User: The target is a winged helix-turn-helix domain-containing protein from Collinsella: MHEWHLQATREAWHRASLETTYRELSDKDIEFLLAMPPDSGPSRVSEIAKRMGVASNYASQYKRRLLEDGVIGERGRGLVGFDIPAFREFLNEKAF

The starting binder is this nanobody: EVQLVESGGGLVQAGGSLRLSCVASGITYRFGYAAWYRQPPGNERDWVATIGIGNTNYADSVKGRFTVSRDNAKNTLYLQMNSLEPEDTATYYCWDSKKNIWGQGTLVTVSS

How does it sit on the target?

Expert: The structures and binding effects here are all computed and would need confirming by experiment. Numbering runs sequentially along each chain.

In the binder's CDR1, Y33 rests against target L34, A35 and F96. In CDR2, I53 also meets F96, while N55 hydrogen-bonds to target E31 and N57 to the backbone of target R51 and M52. In CDR3, W95 lies against target P37 and P38, S97 hydrogen-bonds to target R88 and N92, and K98 leans on N92 and F96. Framework Y37 and W47 both reach target R51.

User: Is binding enhanced by the replacement G52H?

Expert: No, predicted binding is diminished. Binder G52, in CDR2, has no stable target contact, and the histidine variant cannot be placed reliably, so the contacts leave the loss unexplained.

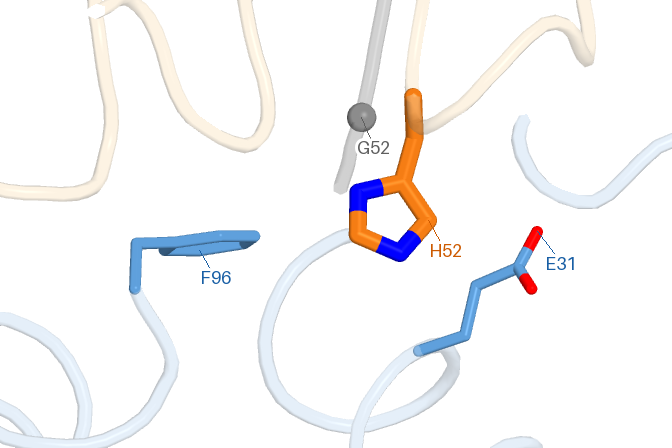
G52H near target E31 and F96, with the old side chain gray, the new one orange and target residues blue. Here and below, any dashes link polar atoms that lie close in one sampled model; only those that persist from model to model count as bonds in the text.

User: Does Y33F+K98R make it bind better?

Expert: No, it is predicted to bind worse. Both binder positions originally touch target F96. One loses a hydroxyl, the other gains a broader charged group, and no dependable pose results. This step cannot separate their effects.

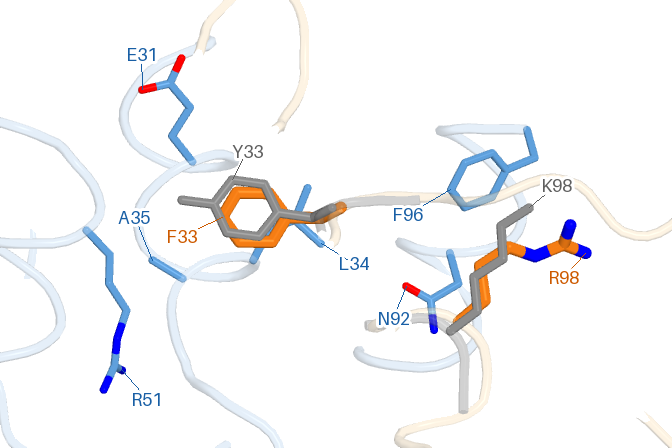
Y33F+K98R with target E31, L34, A35, R51, N92 and F96.

User: Would F31A+N100Q compromise the binder's hold?

Expert: Yes, a weaker hold is predicted, so the starting design remains the current lead. Binder F31 only grazes target F96, and binder N100 skims target P37, P38 and R88. Removing the ring and lengthening the amide leaves the pose uncertain, which such light contacts hardly explain.

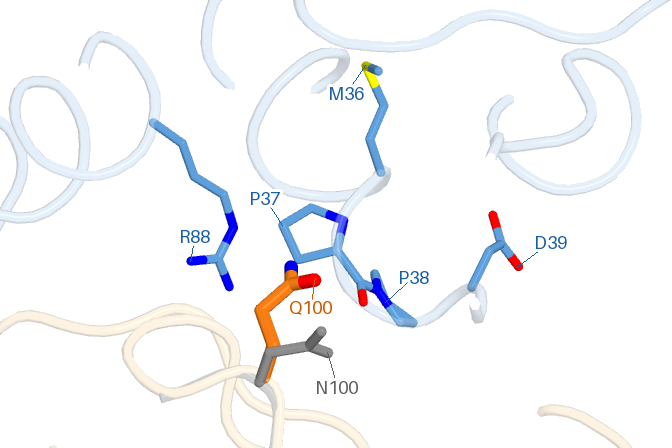
N100Q laid onto the earlier design's pose, near target P37, P38 and R88.

User: Would G32R+K99D count as affinity-maturing?

Expert: Yes, it matures predicted affinity and becomes the current lead. In CDR1, R32 lies against target F96, which glycine hardly reached. In CDR3, K99 brushed target R88, whereas D99 brushes target N92. Binder N57 gains contact with target G53, although the hydrogen bonds from binder N55 to E31 and binder S97 to N92 disappear. Added packing or less positive charge near R88 could each be responsible.

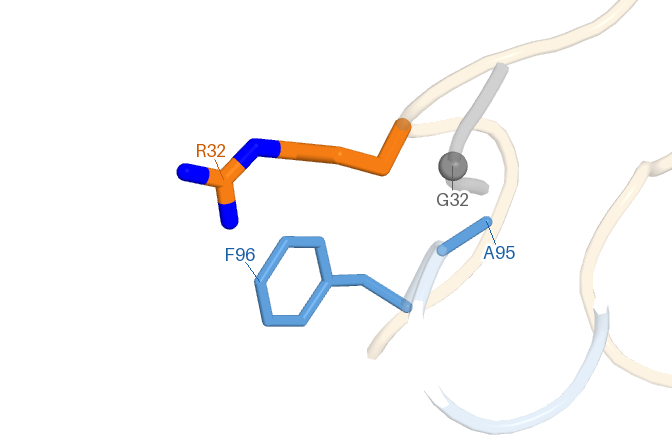
G32R beside target A95 and F96, with the old binder laid onto the new pose.

User: Say what Y33F alone does to the interaction.

Expert: It tightens the modelled interaction and is carried forward. Binder Y33 was by now resting only on target L34, while F33 meets E31, L34, A35 and R51. Without its hydroxyl, the ring may settle better against these helices. Binder R32 also gains a hydrogen bond to target Y22 and contact with L34. The earlier loss with Y33F+K98R may therefore reflect K98R or the different background.

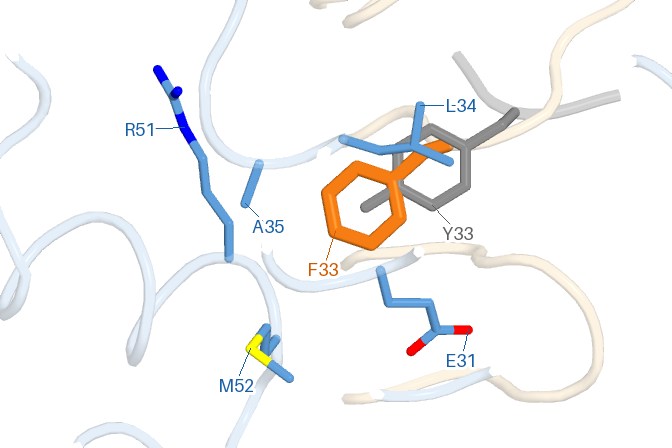
Y33F among target E31, L34, A35, R51 and M52.

User: Is binding enhanced by I53T+S97G?

Expert: No, computed binding is greatly diminished. The binder's smaller T53 trades packing against target I30 and E31 for D27. Binder G97 keeps its backbone hydrogen bond to target R88 but loses serine's side-chain bonds to R88 and the target L34 backbone. Binder Y37 also loses its bond to target R51. Either replacement could be costly.

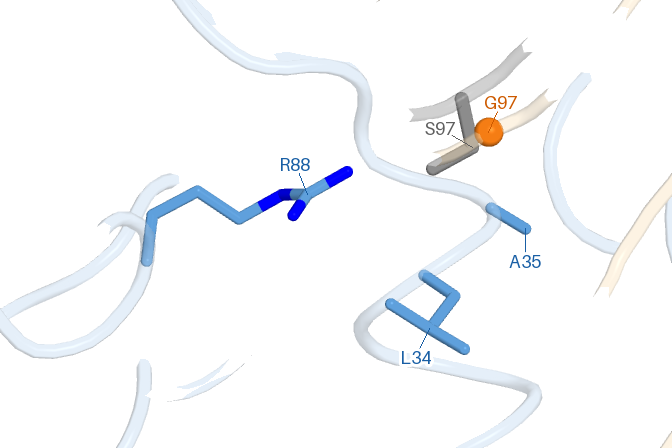
S97G with target L34, A35 and R88.

User: Does S97A make it bind better?

Expert: No, it is expected to bind far worse, and no reliable pose emerges. Alanine lacks the hydroxyl that links binder S97 to target L34 and R88, suggesting that the current lead depends on those bonds.

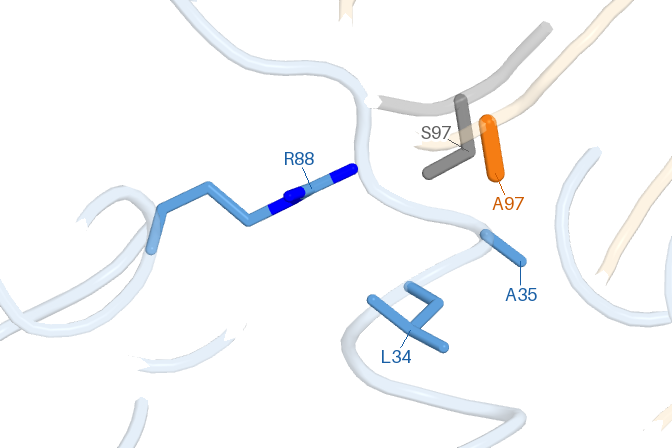
S97A with target L34, A35 and R88.

User: Would W95P compromise the hold?

Expert: Yes, severely, according to the prediction. Binder W95 spreads its broad ring against target P37 and R51. Proline removes that surface and constrains the backbone at the base of CDR3, and either effect may explain why the variant has no clear placement.

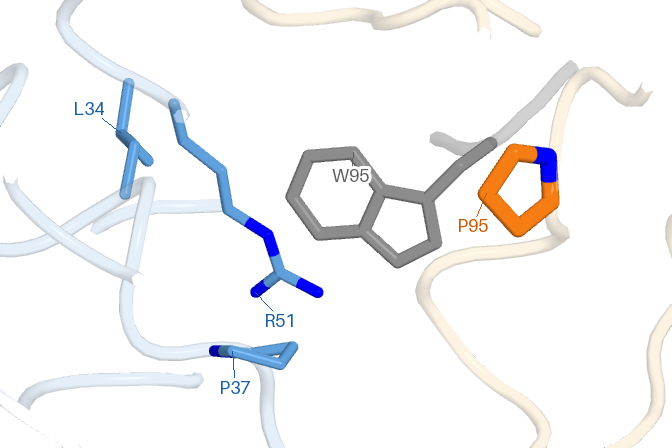
W95P laid onto the earlier design's pose, near target L34, P37 and R51.

User: Would R32G+S97A be considered affinity-maturing?

Expert: No, it sharply erodes predicted affinity, leaving the pose unresolved. Glycine gives up binder R32's packing against target L34 and A95, and its hydrogen bonds to target Y22 and the L91 and K94 backbone. Since S97A alone is already damaging, the share due to R32G is unknown.

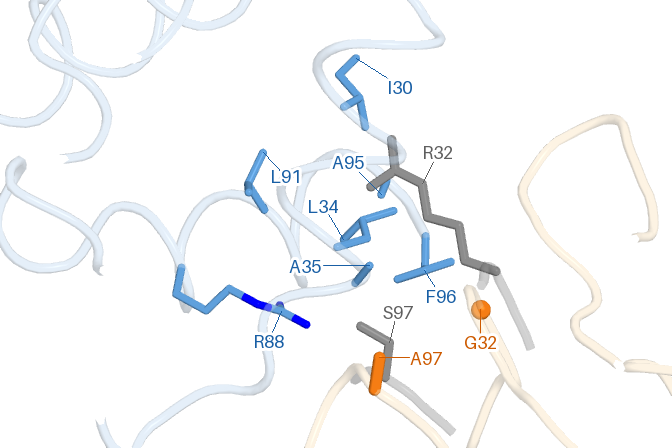
R32G+S97A with target L34, R88, L91, A95 and F96.

User: What does R30M+T50W do to the interaction?

Expert: It greatly loosens the modelled interaction, with no trustworthy pose. Binder R30 only skirts target A95 and F96, but binder T50 nestles against target R51 and hydrogen-bonds to its backbone. Tryptophan may be too bulky there, though this step does not isolate it.

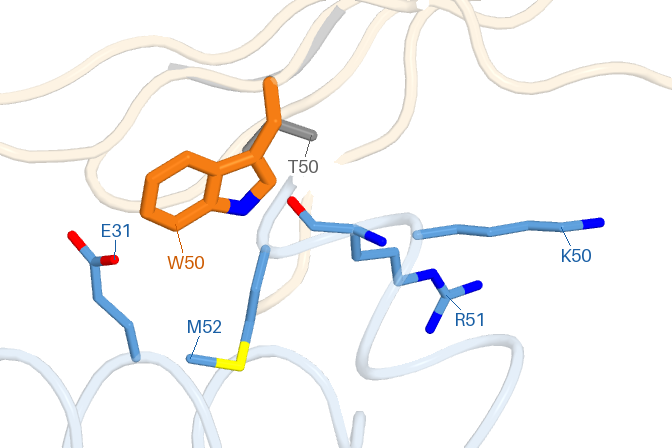
T50W laid onto the earlier design's pose, near target E31, K50, R51 and M52.

User: Is binding enhanced by S97D?

Expert: No, predicted binding falls steeply, and the placement becomes uncertain. Aspartate might seem a natural partner for target R88, but it cannot donate a hydrogen bond to the target L34 backbone as serine does. Its size and charge may also fit poorly.

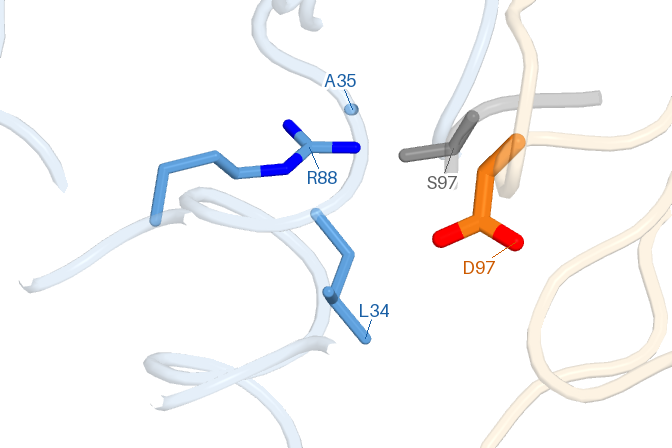
S97D with target L34, A35 and R88.

User: Does N100Q by itself make it bind better?

Expert: No, it binds far worse in the prediction. Binder N100 now sits against target P37. Glutamine carries the same amide on a longer arm yet yields no convincing pose, hinting that length matters here.

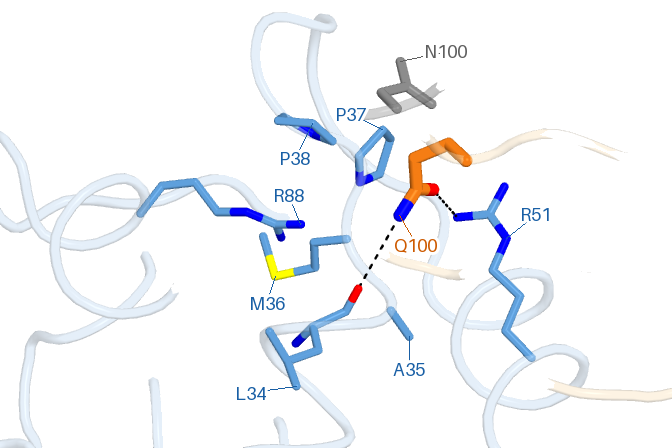
N100Q near target M36, P37, P38 and R88.

User: Would R32K compromise the hold?

Expert: Unlikely; the predicted hold stays about the same, and the current lead keeps arginine. Lysine loses the bond to target Y22, but hydrogen-bonds to the backbone of target N92 and K94 and rests on target F96, as binder I53 now does too. Either long, positive side chain seems to serve.

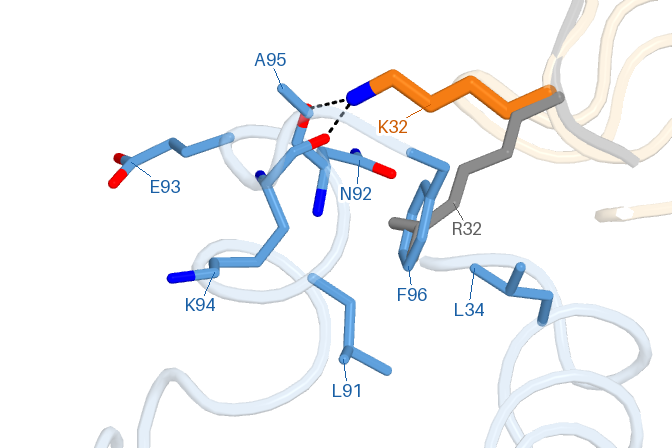
R32K near target L91, N92, K94, A95 and F96.

User: Would K98T+N100Q mature affinity?

Expert: No, computed affinity erodes badly, and the pose is unsettled. Binder K98 lies along target N92 and bonds to it through its own backbone, while binder N100 meets target P37. The shorter threonine might lose packing, but N100Q alone could account for the drop.

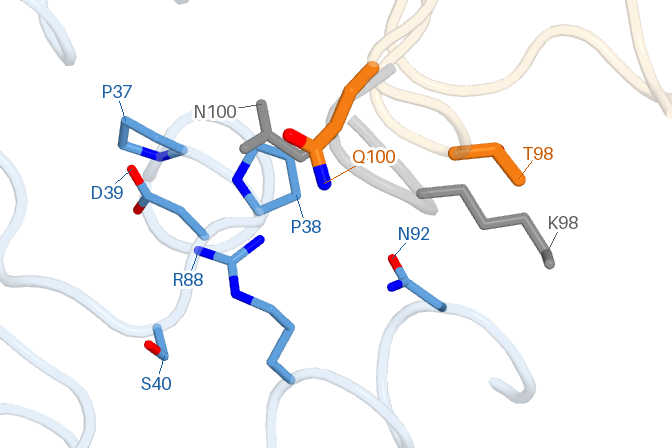
K98T+N100Q with target P37, P38, R88 and N92.

User: Say what G52Y+S97A does to the interaction.

Expert: It tightens the predicted interaction and becomes the current lead. Binder G52 scarcely reached target E31, whereas Y52 presses against E31 and L34. Binder A97 retains only the backbone bond to target R88. In the framework, D46 gains a salt bridge to target K50, W47 bonds to the K50 backbone, and Y37 meets target E47. Binder R32 lets go of target Y22 and L34, and binder I53 of target I30.

S97A alone was very damaging in the same background, so the tyrosine appears to compensate, perhaps through its own packing and the added framework contacts. Whether alanine contributes anything is unknown.

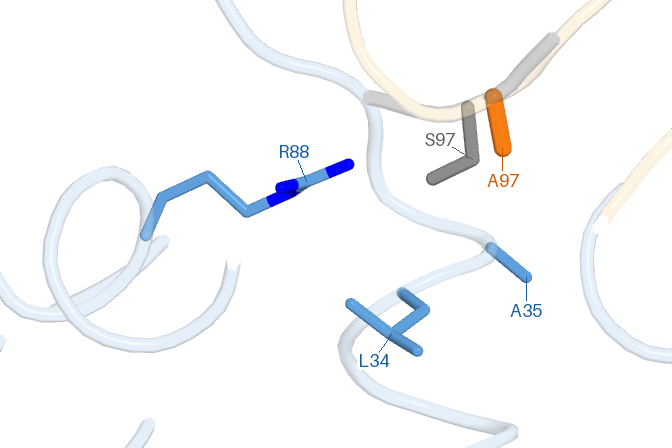
S97A beside target L34, A35 and R88.

User: Is binding enhanced by F33Y+Y52W?

Expert: No, it is predicted to be much diminished, with no secure placement. Binder F33 and Y52 both lie against target E31 and L34, so an added hydroxyl and a larger ring may crowd that shared surface. This fits the earlier preference for F33, but leaves the effect of Y52W open.

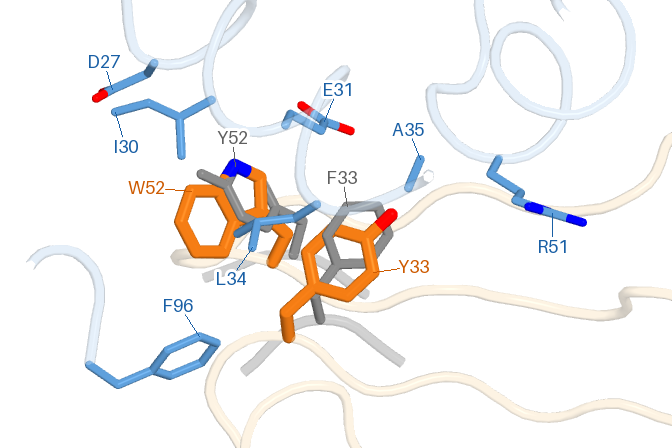
F33Y+Y52W among target I30, E31, L34, A35, R51 and F96.

User: Does F33L+T50V make it bind better?

Expert: No, modelled binding is far worse and the pose is doubtful. Leucine lacks the flat ring that spans target E31, L34, A35, R51 and F96. Valine resembles threonine in shape but has no hydroxyl for the R51 backbone. Either loss could matter.

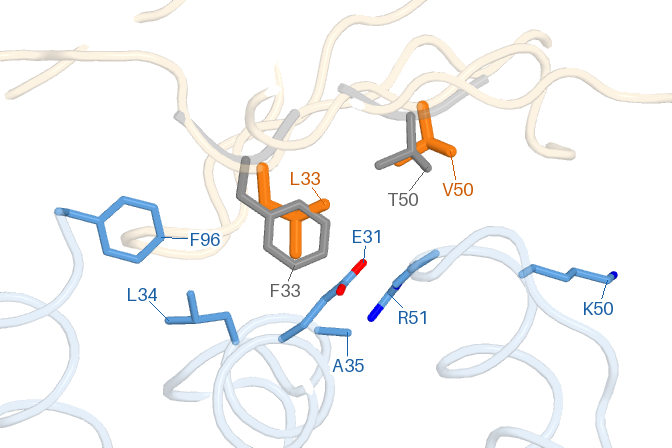
F33L+T50V with target E31, L34, A35, K50, R51 and F96.

User: Which design comes out best overall?

Expert: The one carrying G32R+Y33F+G52Y+S97A+K99D. It is predicted to bind far better than the start, with moderate confidence in its interface.

Its sequence is: EVQLVESGGGLVQAGGSLRLSCVASGITYRFRFAAWYRQPPGNERDWVATIYIGNTNYADSVKGRFTVSRDNAKNTLYLQMNSLEPEDTATYYCWDAKDNIWGQGTLVTVSS

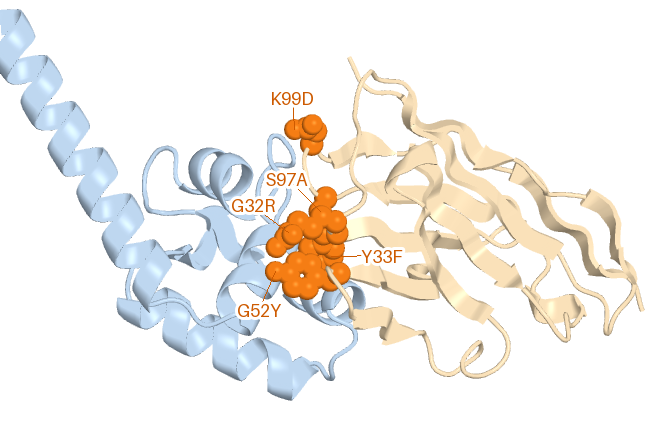
The whole final complex, with the target pale blue, the binder pale orange and side chains that differ from the start as orange spheres.

User: What does this target want from a binder?

Expert: The predictions favor aromatic rings against target E31 and L34, with phenylalanine at binder position 33 and tyrosine at 52, plus arginine or lysine at 32 to reach the target's C-terminal end. They favor keeping binder W95 and the short amide of N100 against target P37, and the small, polar binder T50 against target R51. Framework Y37, D46 and W47 add polar contacts around target E47, K50 and R51, while the binder backbone at 97 and 98 bonds to target R88 and N92.

They disfavor histidine at binder position 52, proline at 95, aspartate at 97 and glutamine at 100, and tolerate alanine at 97 only alongside Y52. Tryptophan at 50 or 52, valine at 50 and leucine at 33 also look risky, though that evidence comes only from paired replacements.